Student: I'm looking at a lone phenylalanine in a loop at the edge of a very acidic surface. It belongs to bacterial acyl carrier protein, which shuttles growing fatty acid chains between enzymes. The sequences are:

Target: MSAVDAPASRLTPPVSERVRKIIASVIEVEIERVTDDAYLGVDLGADVLDQVELEVEIEDEFDVRFADDEFEIKRQTRVCDVIAQVQRKLAEGR
Starting binder: QTIEEILLIQVERALEIAKTMSLIEARRIMIQEFREFYKENGINAYDFEDPFLKVMKEVKKLSQ

Backbone model:
């Protein structure tokens, strides 16, 4: 009953939307450019500083801590890859 | 000053900052300082083998 935050859960945006907004904010691109298939590097222009900042902001947003090599952003990383990493971490850490 | 020397100073700075604020905030401060440093010195921030990544991994370890 009270242990289930169902009303708050329904009002919380999906993980994918929250991740997309973080990506847009960190890289400083319009949210409409942050599509699932967009590459963070070649399509959105993410640099190495953005990679670290994304990790920090995602950890803060979702209250998680990625272990070494658990969160990986490379030149060929896509938006959907980032979302999948976050979703996997949340399912793992419940 | 070499990039390596500046990176070592940033690790030491992060240690001091983490004594008085969260490691999340320390990492945010370091990122901002490095953005300005890279910009002012014309350093290419698109090399994903950049030693900055290793330094930030070391800073993250300071919390555990």
């Amino acid at each position: 009953m009270s242990a289930v935050d169902a009303p708050a859960s329904r009002l919380t945006p999906p993980v994918s939307e929250r991740v997309r907004k973080i990506i847009a904010s960190v890289i400083e691109v319009e949210i409409e450019r942050v599509t699932d298939d967009a590459y963070l590097g070649v399509d959105l222009g993410a640099d190495v500083l953005d990679q670290v900042e994304l990790e920090v902001e995602i950890e803060d947003e979702f209250d998680v801590r990625f272990a070494d090599d658990e969160f990986e952003i490379k030149r060929q990383t896509r938006v959907c890859d980032v979302i999948a990493q976050v979703q996997r971490k949340l399912a793992e850490g419940r | 000053q070499t990039i390596e020397e500046i990176l070592l100073i940033q690790v030491e700075r992060a240690l001091e900052i983490a004594k008085t604020m969260s490691l999340i905030e320390a990492r945010r401060i370091m990122i901002q300082e490095f953005r300005e440093f890279y910009k002012e010195n014309g350093i290419n921030a698109y090399d994903f083998e950049d030693p900055f990544l290793k330094v930030m991994k070391e800073v993250k370890k300071l919390s555990q």

What does the starting binder do around that phenylalanine?

Tutor: That residue is the target's F66. The binder's K60, on helix 3, packs on it, hydrogen-bonds to its backbone, and forms salt bridges with the target's E55 and E59. On helix 2, R27, R28 and R35 pair with other target acids, while I31 packs on V52 and E53. Helix 3 adds F52 and L53 over the target's V48, L49 and V52. All structures and binding effects here are computed estimates, and only experiments could confirm them.

Student: The starting binder is the reference, then. The first step is F48H/K57E, both on helix 3. What happens?

Tutor: The pair is predicted to be neutral, so the reference stays. F48 packs on the target's Q51 and K74, whereas H48 only grazes V48. Residue 57 has no steady target contact as lysine or glutamate. The aromatic contact at 48 probably contributes little.

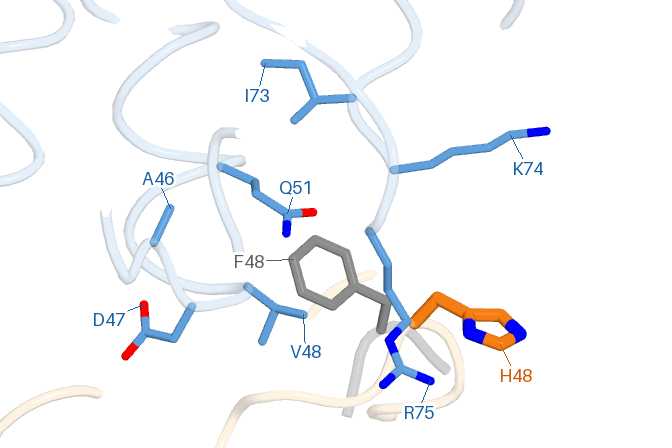
Close-up of F48H near target residues D47, V48, Q51 and K74, with the old side chain gray, the new one orange and the target blue. Throughout, dashed lines are the polar contacts of just the one model drawn; the description keeps to bonds found in a majority of the models.

Student: Next is I24P/D47T/K60H. Position 24 is on helix 2, the other two on helix 3.

Tutor: Computed binding goes down sharply, and the reference is kept. I24 packs on the target's D60, D47 lightly touches V48, and K60 holds E55, E59 and F66. The model can't place the variant reliably, so its new contacts are unreadable. Swapping lysine for a mostly uncharged histidine may weaken the pairing with acids, but the three mutations can't be separated.

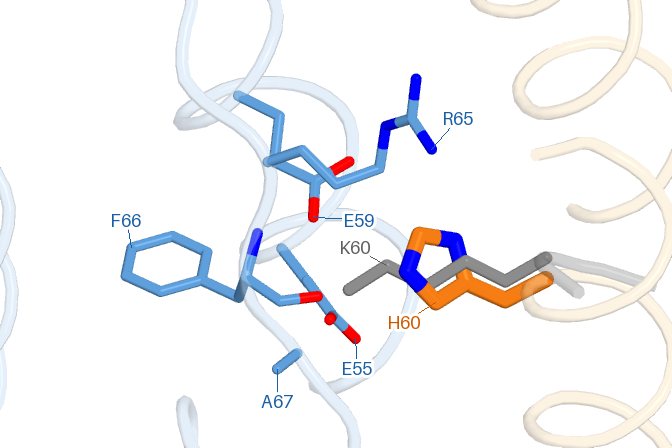
K60H laid onto the earlier design's pose, near target residues E55, E59 and F66.

Student: What about I31F/A45R/K60V, with I31 on helix 2 and the others on helix 3?

Tutor: This step is predicted to be strongly deleterious, so nothing carries forward. I31 packs on the target's V52 and E53. A45 packs on D47 and L49, and its backbone hydrogen-bonds with that of V48. No dependable pose emerges for the variant. Valine can't make K60's salt bridges, a plausible part of the loss, though the blame remains shared.

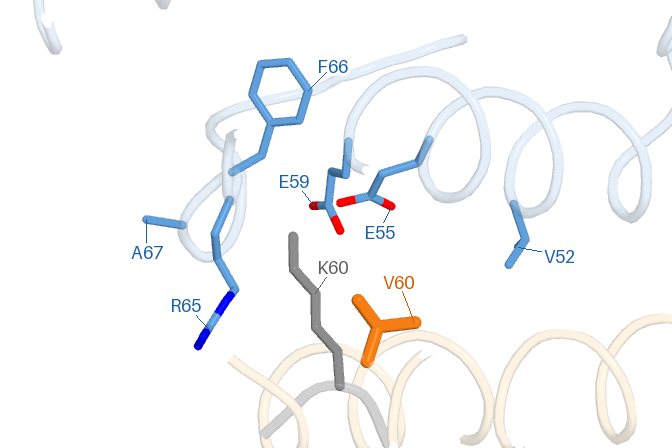
K60V laid onto the earlier design's pose, near target residues E55, E59 and F66.

Student: Now three neighbours at the start of helix 3: A45K/Y46N/F48Y.

Tutor: Computed binding holds level, and the reference stays. K45 gains a salt bridge with the target's D47 but loses A45's packing on L49 and backbone bond with V48. Y46 packs on D47, while N46 only brushes R75. Y48 drops F48's contacts with Q51 and K74. Elsewhere, K60 loses its bridge to E59 and S63 its hydrogen bond to R65, while I24 gains packing on R65 and F52 on V48. The new charge pair may help offset the losses.

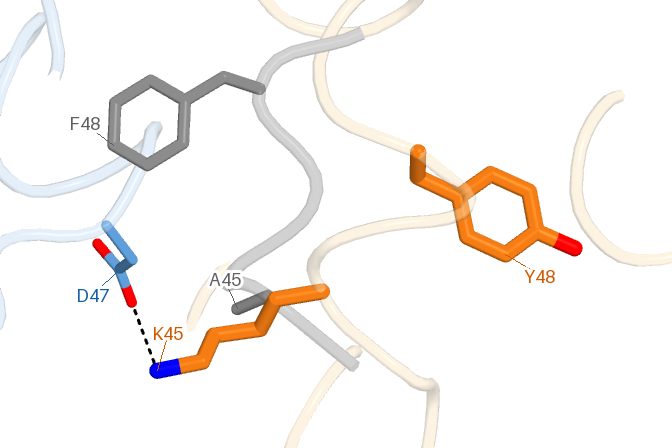
A45K and F48Y near target residue D47, with the old binder laid onto the new pose.

Student: Then R27L on helix 2 with L53D on helix 3?

Tutor: A large predicted loss, so the reference is unchanged. R27 packs on the target's V56 and pairs with E59, and L53 packs on V48. The variant's pose is too uncertain to read. Leucine gives up a positive charge facing acids, and aspartate puts a charge where a greasy side chain sat. Either could hurt, and this step doesn't say which does.

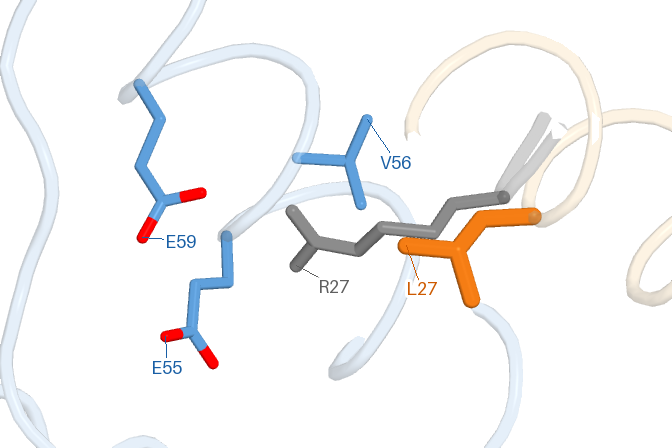
R27L near target residues E55, V56 and E59.

Student: How does I31M/K57E/S63D fare? I31 is on helix 2, the others on helix 3.

Tutor: It is predicted to be highly deleterious, and the reference stays. I31 packs on V52 and E53 of the target, K57 has no steady contact, and S63 hydrogen-bonds to R65. The model offers no trustworthy replacement contacts. K57E sits in an earlier neutral pair, which makes it a less likely culprit on its own, but I31M and S63D remain tangled together.

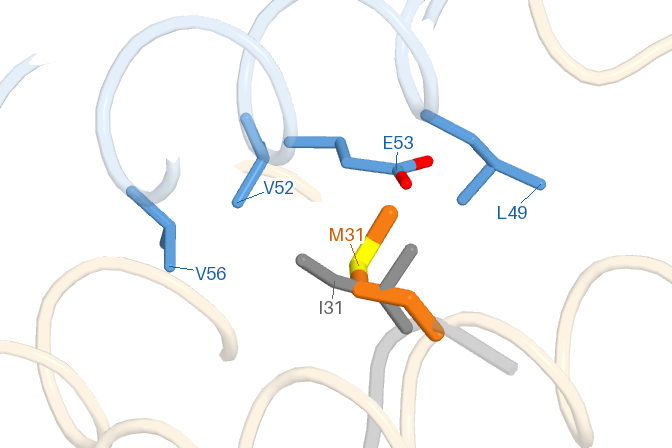
I31M near target residues L49, V52, E53 and V56.

Student: And R28E/F34I on helix 2, plus F48W on helix 3?

Tutor: Computed binding falls a long way, leaving the reference in place. R28 forms salt bridges with the target's E57 and D60, F34 lightly touches L49, and F48 packs on Q51 and K74. The variant has no reliable pose. Reversing the charge at 28 among acids likely causes repulsion, though the other two mutations may also matter.

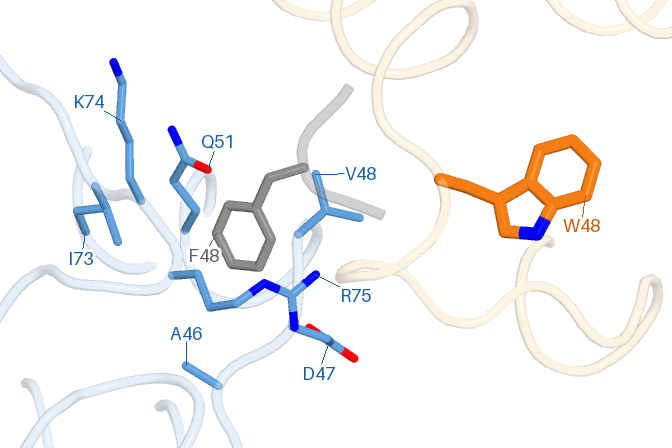
F48W laid onto the earlier design's pose, near target residues D47, V48, Q51 and K74.

Student: Next, I24D on helix 2 and Y46W on helix 3.

Tutor: Together they are predicted to be deleterious, so the reference holds. I24 packs on the target's D60 and Y46 on D47. The new contacts can't be trusted. An aspartate at 24 would bring a negative charge towards D60, a likely penalty, but Y46W isn't cleared.

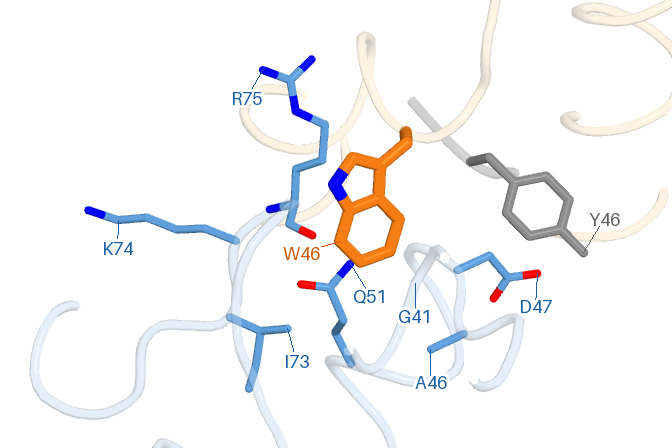
Y46W near target residues A46, D47, Q51, K74 and R75.

Student: Position 24 again, now I24N, with L15I on helix 1.

Tutor: Computed binding goes up, and both mutations carry into the reference. Where I24 packs on D60, N24 packs on V56 and D60 and hydrogen-bonds to E59 and D60. Residue 15 has no steady target contact before or after. R27 also gains a salt bridge with E55, while K60 loses its bridge to E59 and Y38 its packing on L49. A polar, uncharged side chain plausibly suits this acidic edge, but L15I's share is unknown.

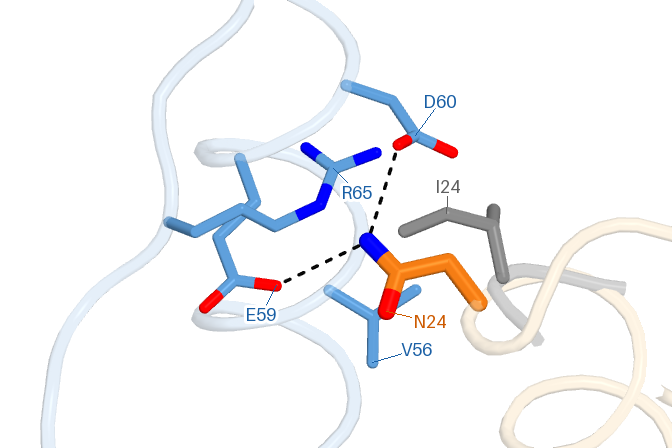
I24N near target residues V56, E59, D60 and R65.

Student: With that reference, try R35Y on helix 2 and F52I/K60H on helix 3.

Tutor: A steep predicted drop, so the mutations are discarded. R35 packs on the target's L49 and pairs with D50 and E53. F52 packs on L49 and V52, and K60 bridges to E55 and hydrogen-bonds to the backbone of F66 and A67. No credible pose shows what replaces them. Tyrosine lacks R35's positive charge, one likely cost among three mutations.

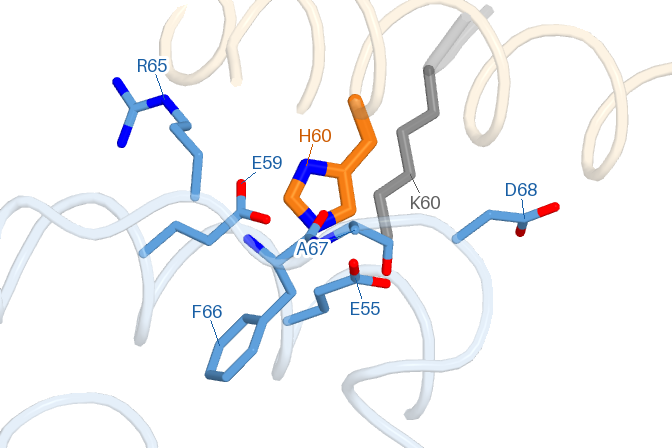
K60H laid onto the earlier design's pose, near target residues E55, F66, A67 and D68.

Student: N24K/R28N, both on helix 2. Wouldn't a lysine at 24 enjoy all those acids?

Tutor: The pair is predicted to be severely deleterious, and the reference stays. N24 hydrogen-bonds to the target's E59 and D60, and R28 packs on V56 and pairs with E57 and D60. The variant's pose is unreliable. Losing R28's charge is a plausible cost, but this step alone can't sort out the two.

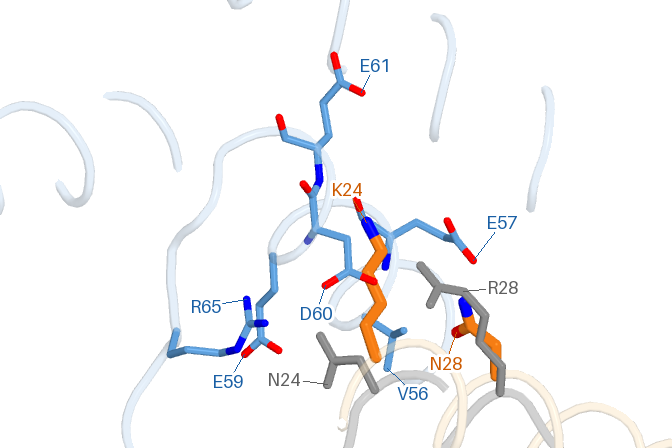
N24K and R28N laid onto the earlier design's pose, near target residues V56, E57, E59 and D60.

Student: So what does N24K do by itself?

Tutor: Alone, it still brings a large computed loss, and N24 stays in the reference. K24 packs on the target's D60 and forms a salt bridge with it, but gives up the packing on V56 and the hydrogen bonds to E59 and D60. Apparently one charge pair doesn't replace that network, though the contacts don't fully explain so big a drop.

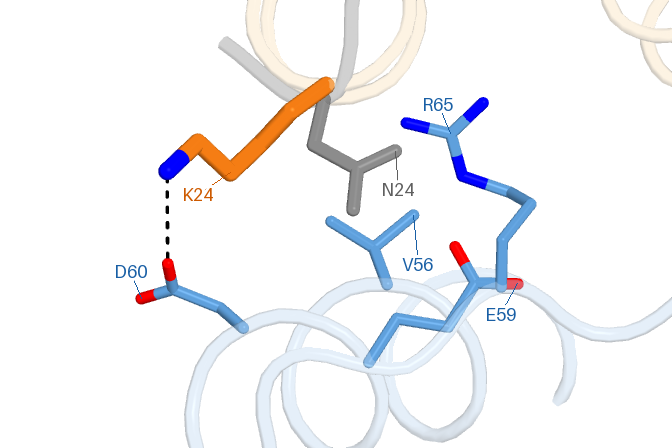
N24K near target residues V56, E59, D60 and R65.

Student: R28Q on helix 2 with Y46K on helix 3?

Tutor: Computed binding goes down, so neither is kept. Q28 packs on the target's E53 and V56 and hydrogen-bonds to E57, but lacks R28's salt bridges with E57 and D60. K46 loses Y46's packing on A46 and D47. I31 and Y38 gain packing on L49, and E49 on V48, while A45 loses its contacts with L49 and V48's backbone. Losing the charge at 28 is a likely factor, not a proven one.

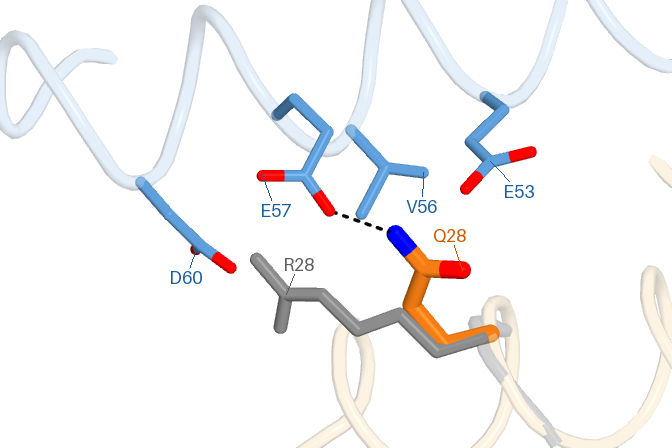
R28Q near target residues E53, V56, E57 and D60.

Student: Now Y38F on helix 2 with Y46E/E49A on helix 3. Isn't a glutamate near D47 risky?

Tutor: The trio is predicted to be beneficial, and all three join the reference. E46 does sit close to the target's D47, like charge to like, yet it packs on D47 and V48 and hydrogen-bonds to V48's backbone. F38 packs on L49, which Y38 only grazes, and A49 gains packing on V48. A45 loses its backbone bond with V48. The added nonpolar contact may outweigh the charge clash, but no single mutation earns the credit.

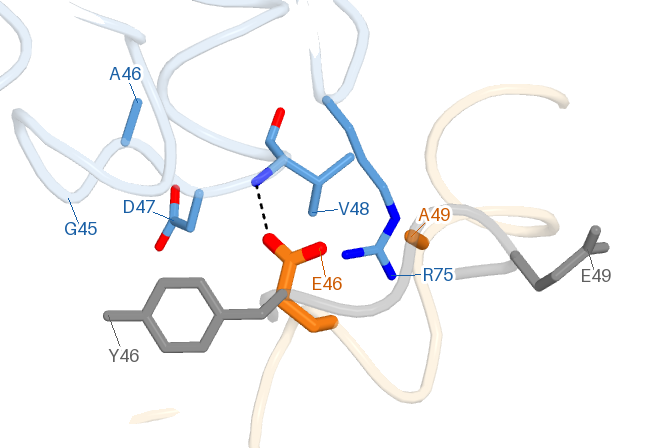
Y46E and E49A near target residues A46, D47, V48 and R75.

Student: L7F on helix 1 and N41Y at the end of helix 2 look far from the target. Do they matter?

Tutor: Computed binding rises, and both are carried forward. Neither position has a steady target contact, before or after. The one listed change is that R28 packs on the target's V56 again. That hardly explains the gain; an effect within the binder is possible but unshown.

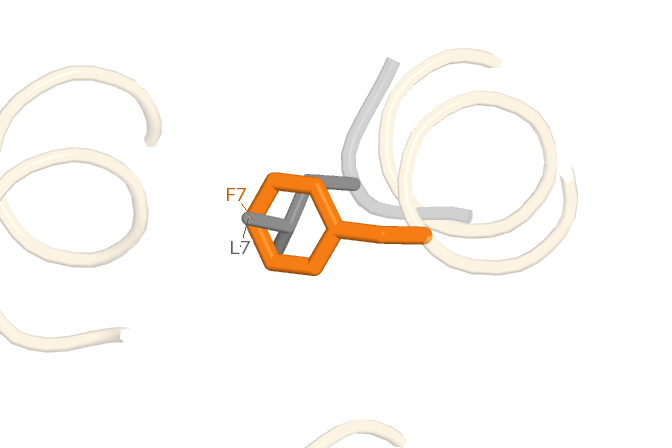
L7F with the old binder laid onto the new pose, where no target residue is close enough to be drawn.

Student: Then I31V alone, on helix 2?

Tutor: It is predicted to make no real difference, so I31 remains. I31 packs on the target's V52 and E53, and V31 keeps both and adds L49. Both side chains are nonpolar, which probably explains the tolerance.

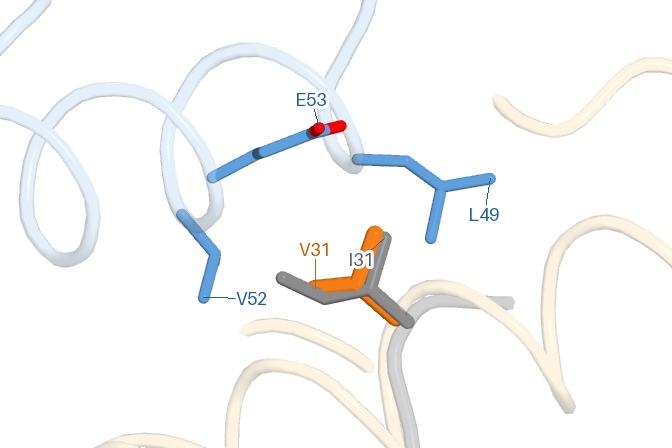
I31V near target residues L49, V52 and E53.

Student: And L53Q/M56F/K60E, all on helix 3?

Tutor: This step is predicted to be deleterious, and the reference stands. Q53 still packs on the target's V48 and adds a hydrogen bond to Q51, and F56 keeps M56's packing on V52. E60, however, loses K60's salt bridge with E55 and backbone bond with F66, and sits near E55 and D68. R27 and N24 also lose contacts with E55, V56 and E59, though K57 gains a bridge to E55. Repulsion at 60 is the likeliest cause, but the mutations come together.

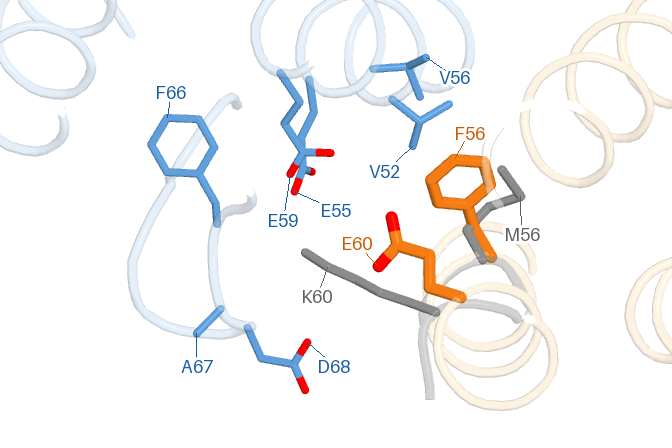
M56F and K60E near target residues V52, E55, F66 and D68.

Student: M30I on helix 2, by itself?

Tutor: Computed binding goes up, and M30I enters the reference. Neither side chain has a steady target contact, and the only listed change is A45 losing its packing on the target's L49. The gain belongs to this mutation, but the contacts don't explain it.

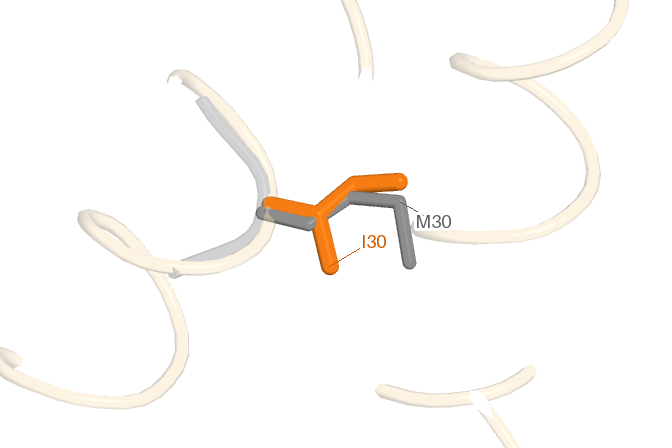
M30I, where no target residue is close enough to be drawn.

Student: Which design ends up best overall?

Tutor: The last reference, predicted to be far better than the start. It carries L7F, L15I, I24N, M30I, Y38F, N41Y, Y46E and E49A.

Final binder: QTIEEIFLIQVERAIEIAKTMSLNEARRIIIQEFREFFKEYGINAEDFADPFLKVMKEVKKLSQ

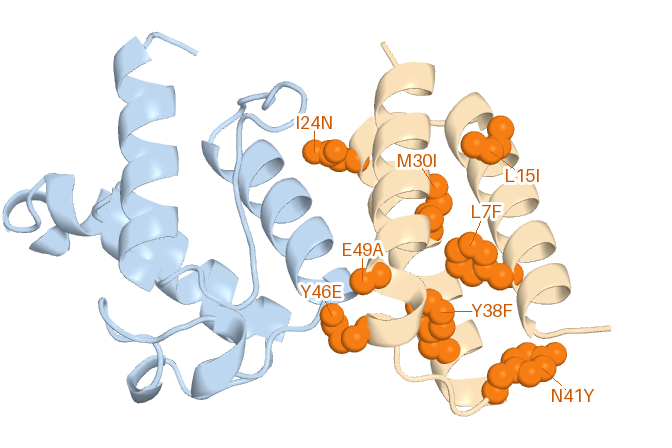
The whole final complex, with the target pale blue, the binder pale orange and the changed side chains as orange spheres.

Student: What does this target want from a binder, then?

Tutor: The predictions favor a positive, well-spaced helix 2 facing the target's acids. R27 meets E55 and E59, R28 meets E57 and D60, and R35 meets D50 and E53. Every replacement tried at these positions comes with a loss, though always alongside other mutations. K60 on helix 3 follows the same pattern: histidine, valine and glutamate all appear in losing combinations, so a lysine reaching E55 and F66 looks worth keeping.

More positive charge isn't always better. At 24, asparagine is favored over lysine, the clearest lesson because N24K is tested alone.

Between the charges, the target's V48, L49, V52 and V56 favor nonpolar partners: I31 or valine, F38, A49, F52, L53 and M56. Polar or charged swaps at 53 appear only in losing groups, so avoiding them is sensible but unproven. Position 48 looks tolerant, with histidine and tyrosine both in neutral groups. Position 46 accepts glutamate within a winning trio, despite D47 nearby.

Finally, don't ignore residues away from the interface: M30I alone is predicted to help without touching the target.